Side-chain changes in a minibinder against a rice BRCT domain

The target was the BRCT domain of putative DNA ligase 4 from Oryza sativa subsp. japonica. Its binding site was a mostly helical surface, with a hydrophobic strip bordered by acidic and basic side chains.

Target sequence: ERFCFFQGCCVYFYHAPLVNADYNVISDLALKRVKQDLTMHGGQVCSILAPATHLIIVSVLQAYNFDMLYKSLPPAERRYLHDKRLQVVSNKWLEDSVEKQTRLPETTYSL

Starting minibinder, 66 residues: SLEELMKKVEKKFSPRQKVVYRKYVAILRRVIEHSRKSGGKLKMSSEDQLRAFKDIVFDVAQVPSN

Co-folded model of the target and the binder:
Amino acid sequence: ERFCFFQGCCVYFYHAPLVNADYNVISDLALKRVKQDLTMHGGQVCSILAPATHLIIVSVLQAYNFDMLYKSLPPAERRYLHDKRLQVVSNKWLEDSVEKQTRLPETTYSL
Amino acid sequence: SLEELMKKVEKKFSPRQKVVYRKYVAILRRVIEHSRKSGGKLKMSSEDQLRAFKDIVFDVAQVPSN
Repeated sequence: ERFCFFQGCCVYFYHAPLVNADYNVISDLALKRVKQDLTMHGGQVCSILAPATHLIIVSVLQAYNFDMLYKSLPPAERRYLHDKRLQVVSNKWLEDSVEKQTRLPETTYSL
Repeated sequence: SLEELMKKVEKKFSPRQKVVYRKYVAILRRVIEHSRKSGGKLKMSSEDQLRAFKDIVFDVAQVPSN
């Protein structure tokens, strides 16, 4: 059934760049699927970090490096990584919230 | 097994969808093999493999059938 349990969420997605092109194809498909899940349930995709309520790490290998994330942002956007209001969470938060059909607390998914 | 599931799901796609599906499944097989050889931090669990396969099926299903 249709539920808007992500209403009010504006999500900036990050996936760590992978040197192997095949992994990037698989990662891009995962990203496409999660963006659709978000928008189907009332959330919005943010293309910049300033308005974001959430930063979600999408990784096929669950690889994550804060330094790579920091450097991936334009210099003007980097300050928002330190905003305490920004919820930095793994993709599992979104996946589990969809499975349970409710917005789960972010605290157990925090990175 | 994932290989058996891949064969069963392929049969349900149209000829046009099968072309795209086979490309993605070939890529996924290479990723799985590479992750096995890497070990450590690059290892894909069975759950990760199945999730990647479901993402492929979802995308292929949106290709027009004819």

All structures and binding effects here were predicted by computation, and none was measured in a laboratory.

At the start, the binder's second helix lay against target D22, Y23, V25, I26 and L29, and the following loop touched target V60 and L61. The third helix covered target L29 and A30 and reached target K32, R33, Q36 and E95. Each mutant was compared with the parent sequence, meaning the best design up to that point.

The H34W and S35F mutant was predicted to bind far less tightly than the parent sequence. Both original residues, in the second helix, had hydrogen-bonded to target Y23, and H34 had also packed against it. The mutant could not be placed reliably, perhaps because there was too little room for the larger rings.

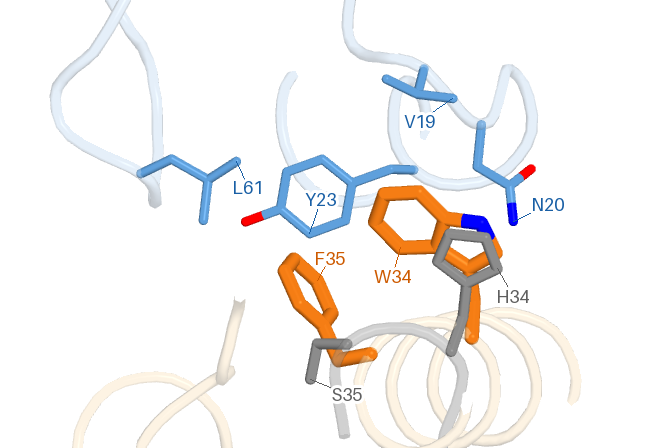
H34W and S35F near target N20, Y23 and L61, with old side chains gray, new ones orange and target residues blue. Throughout, dashed lines are the polar contacts of just the one model drawn; the text counts only contacts that most of the models share.

In comparison to the parent sequence, the binder carrying A52R and D55F showed about the same predicted affinity, and neither mutation was kept. In the third helix, A52 had only grazed target I26, whereas R52 packed against it and formed a salt bridge with target E95. F55 gave up the aspartate's bridge to target R33 but lay against target L29, A30, R33 and E95. Gains and losses may have cancelled.

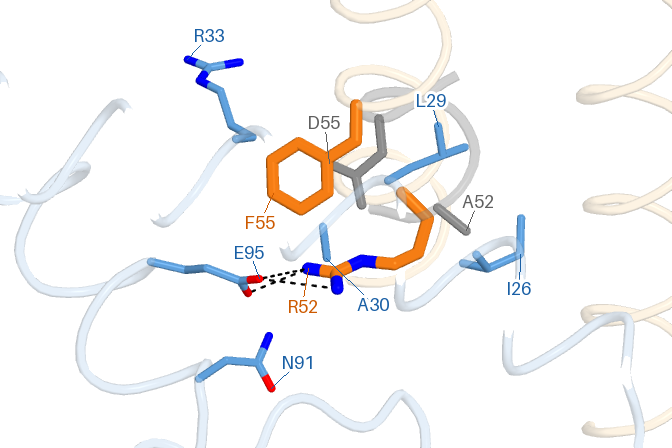
A52R and D55F with target I26, L29, A30, R33 and E95.

The binder with R30K was expected to bind about as avidly as the parent sequence, which stayed unchanged. Either side chain at this second-helix position paired with target D22, suggesting that the positive charge mattered more than its shape.

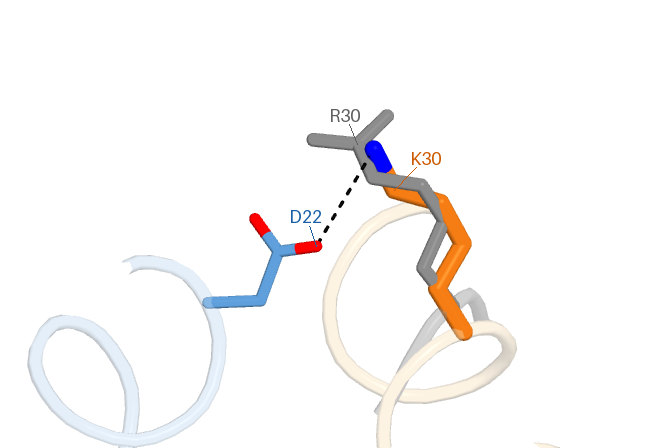
R30K beside target D22.

With K54E introduced, predicted affinity rose, and this mutant became the parent sequence. Both lysine and glutamate barely reached target R33 from the third helix, but reversing the charge near an arginine plausibly turned repulsion into attraction. Elsewhere, binder D48 gained a salt bridge to target K92, while binder D55 came near the like-charged target E95.

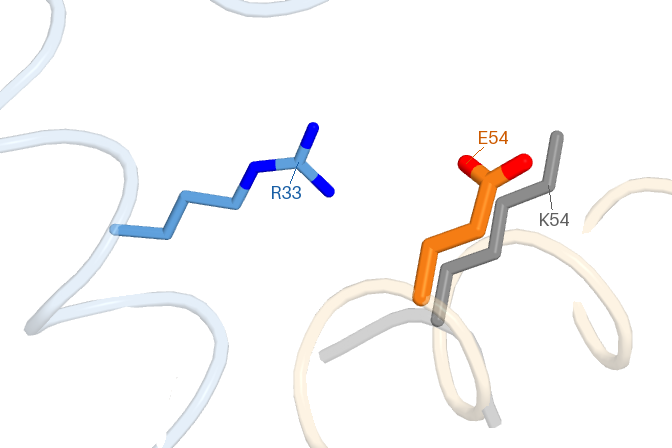
K54E beside target R33.

Adding L42N and D59V improved modelled binding, and both were carried forward. In the loop, N42 retained little of the leucine's contact with target L61. In the third helix, V59 lost a salt bridge to target K32 but stayed against target L29, a better chemical match for valine than for aspartate. Binder E54 also now bridged to target R33. Neither mutation was tested alone against that parent, so the credit could not be divided.

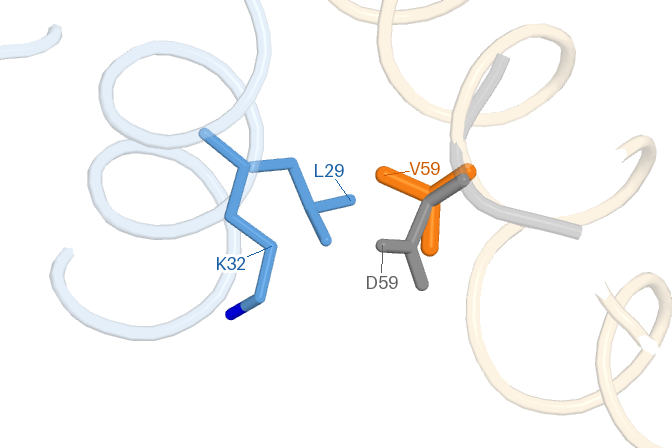
D59V with target L29 and K32.

The R51G and I56F mutant was computed to bind far less tightly than the parent sequence. In the third helix, R51 had formed salt bridges with target E95 and E99, and I56 had rested on target L29. No dependable binding arrangement emerged. Glycine removed the charge and may have loosened the helix, while phenylalanine may have been too bulky.

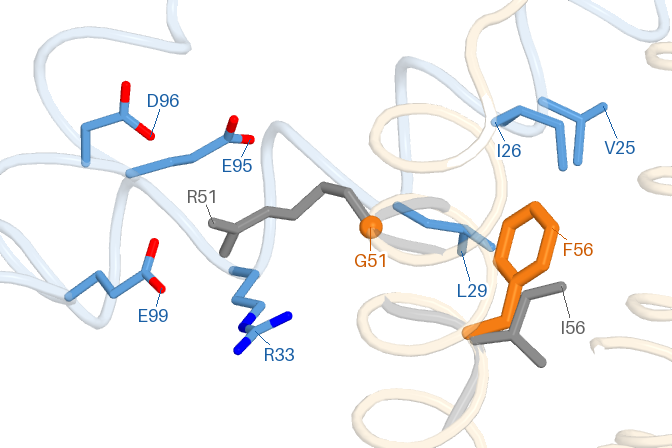
R51G and I56F overlaid on the parent's pose, with target L29, R33, E95 and E99.

Compared with the parent sequence, the binder carrying I27R and V59Q showed a large loss of predicted affinity. I27, in the second helix, had nestled against target D22, V25 and I26, and V59 against target L29. The mutant's position on the target was uncertain, but putting polar groups on the hydrophobic strip was a likely cost.

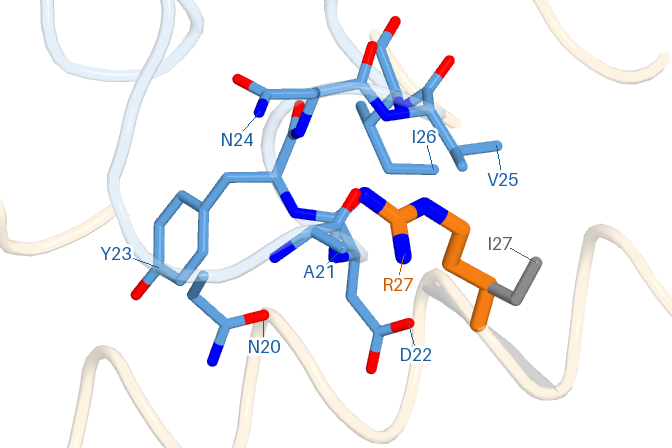
I27R overlaid on the parent's pose, with target D22, V25 and I26.

The binder with Y24W was expected to bind far less avidly than the parent sequence. This second-helix tryptophan kept the tyrosine's contacts with target V25 and L29 and added target I26. However, binder I27 lost target V25, binder D55 lost target A30, and the bridge from binder E54 to target R33 broke. The larger ring seemed to gain its contact by unsettling the rest of the interface.

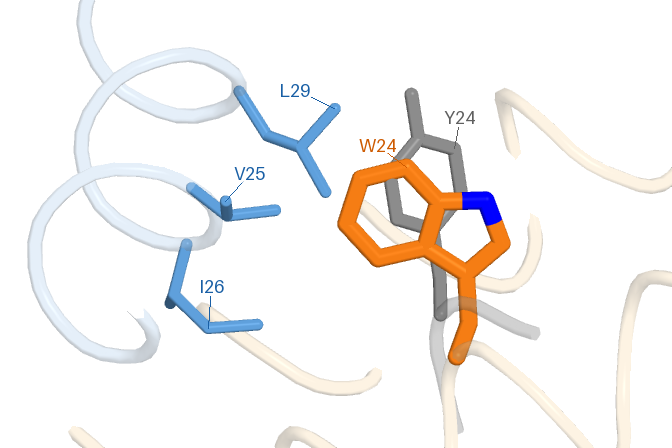
Y24W with target V25, I26 and L29.

With N42D introduced, computed affinity held roughly steady, and the parent sequence kept N42. Both loop residues only brushed target L61, so the added charge probably had little to interact with.

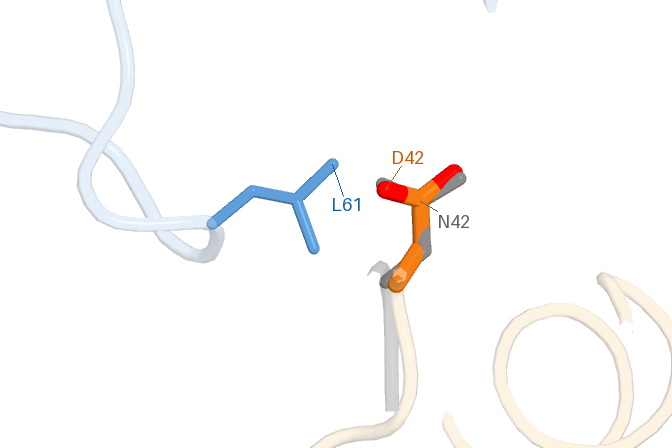
N42D beside target L61.

Giving the binder D55M and Q62H caused a large predicted loss of binding. In the third helix, M55 still covered target L29 and A30 but could not bridge to target R33, and H62 lost the glutamine's faint touch on target Q36. Binder D48 also lost its bridge to target K92, and binder M44 shifted from target V60 to L61. The lost charge pairs may have contributed, although D55F had been tolerated alongside A52R in an earlier parent.

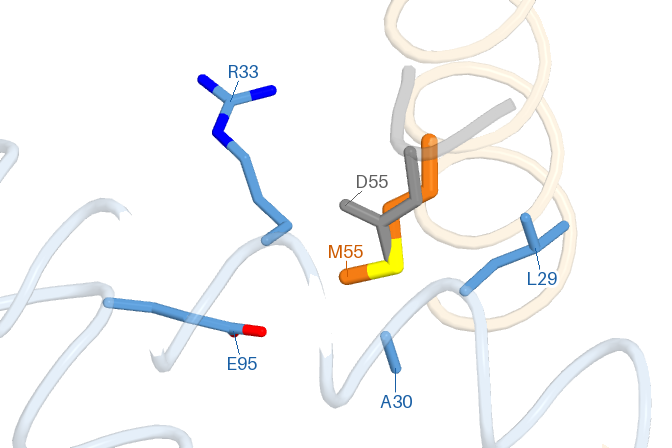
D55M with target L29, A30, R33 and E95.

The L28K and F58L mutant was predicted to bind far less tightly than the parent sequence. L28 in the second helix had contacted target I26, and F58 in the third had lain along target R33 and Q36. No trustworthy complex was obtained. A charge against the hydrophobic strip, the missing aromatic face, or both could have been responsible.

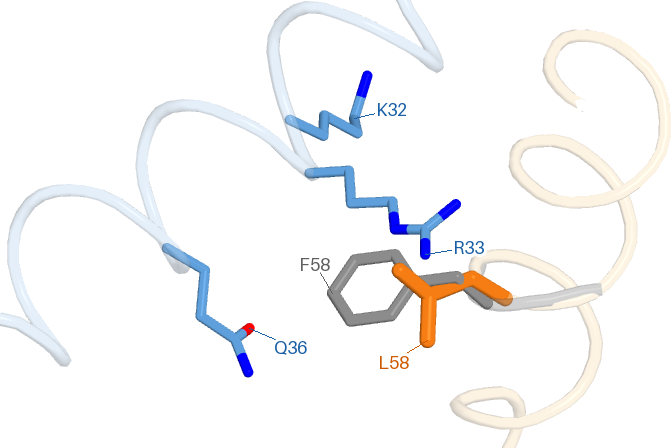
F58L overlaid on the parent's pose, with target K32, R33 and Q36.

Relative to the parent sequence, the binder carrying R51H and F58T showed lower modelled affinity. H51 only skimmed target R33 and E95, without the arginine's salt bridges, and T58 made no lasting contact. Binder E54 also lost its pairing with target R33. Both replacements were probably too short to fill the old roles.

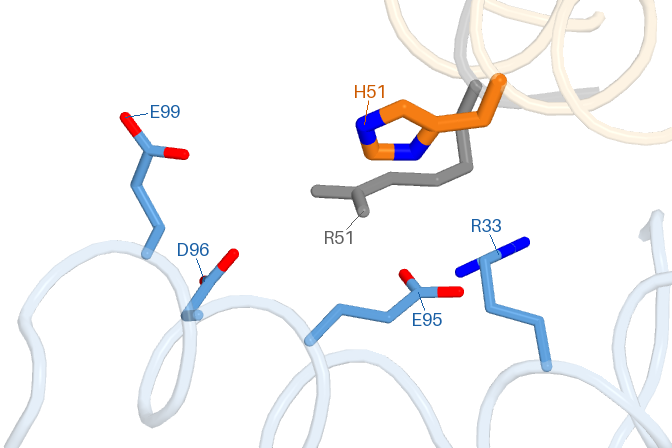
R51H with target R33, E95, D96 and E99.

The binder with D55T and F58Q was expected to bind less avidly than the parent sequence. T55 touched target L29 and R33, replacing the salt bridge with a hydrogen bond, while Q58 scarcely reached target R33. Binder I56 also came away from target L29. Neutral polar groups apparently could not make up for a charge pair and a broad ring.

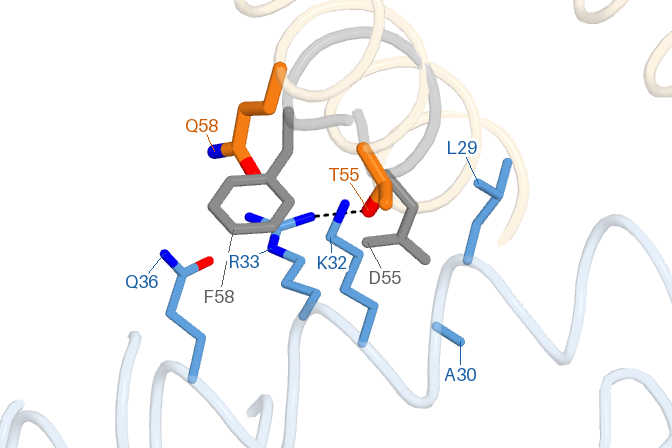
D55T and F58Q with target L29, A30, R33 and Q36.

With I27T and I56E introduced, predicted affinity fell sharply. I27 had packed against target D22, V25 and I26, and I56 against target L29. The mutant had no convincing placement, plausibly because both helices lost hydrophobic surface and burying a glutamate is costly.

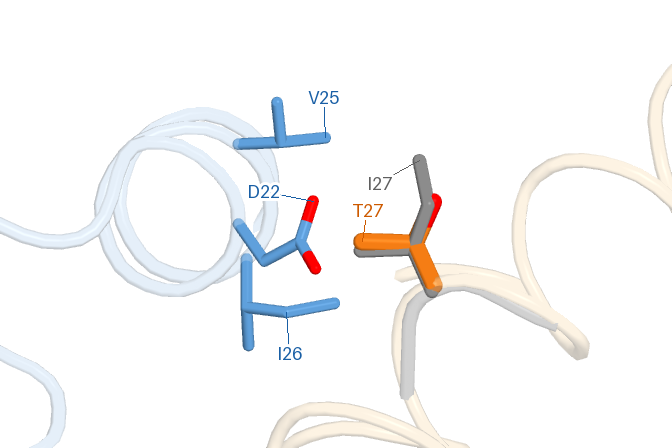
I27T overlaid on the parent's pose, with target D22, V25 and I26.

Adding Q49E and I56V improved computed binding, and both joined the parent sequence. In the third helix, position 49 made no consistent target contact before or after, and V56 rested on target L29 as isoleucine had. Binder V59 gained contact with target K32. The smaller valine may have let the helix settle, but the contacts did not clearly explain the gain.

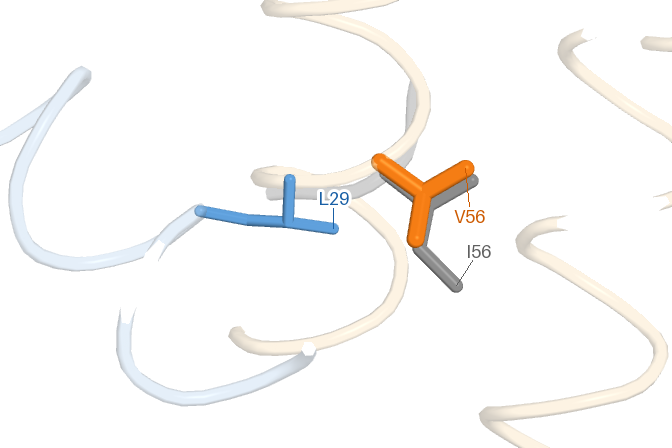
I56V beside target L29.

On this new background, the Y24W mutant was again predicted to bind far less tightly than the parent sequence. Tryptophan once more added target I26 to the contacts with target V25 and L29, and this time binder V59 lost target K32. The repeated result suggested that the ring itself fitted poorly.

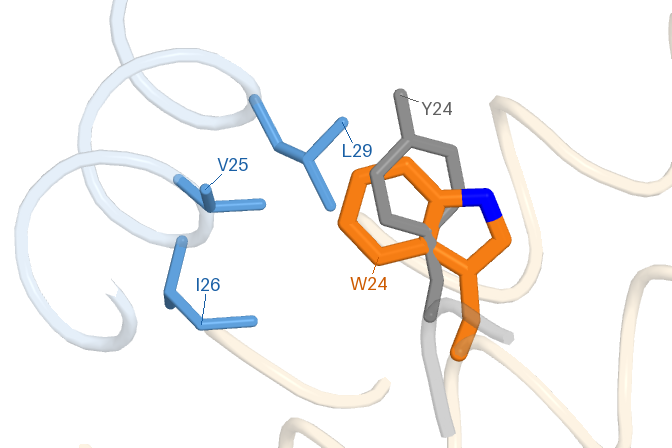
Y24W with target V25, I26 and L29.

The best design overall carried L42N, Q49E, K54E, I56V and D59V, and was predicted to bind far better than the starting design.

Final sequence: SLEELMKKVEKKFSPRQKVVYRKYVAILRRVIEHSRKSGGKNKMSSEDELRAFEDVVFVVAQVPSN

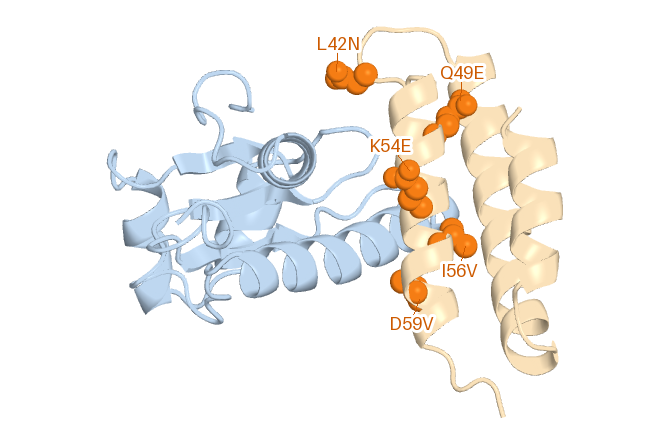
The whole final complex, with the target pale blue, the binder pale orange and side chains that differ from the start as orange spheres.

The predictions favored a binder that covered target V25, I26 and L29 with well-fitted, largely nonpolar side chains: Y24, I27, L28 and V31 on one helix, and V56 and V59 on the other. At one end, binder H34 and S35 hydrogen-bonded to target Y23 and binder M44 rested on target V60. At the other, the ring of binder F58 lay across target K32, R33 and Q36.

Around that core, they favored complementary charges: arginine or lysine at binder position 30 for target D22, binder R51 for target E95, D96 and E99, binder D48 for target K92, and binder E54 and D55 for target R33. The clearest thing to avoid was tryptophan at binder position 24. Paired mutations, where blame was less certain, also argued against large aromatics at binder positions 34, 35 and 56, polar or charged groups at 27, 28 and 56, and shorter side chains at 51 and 58.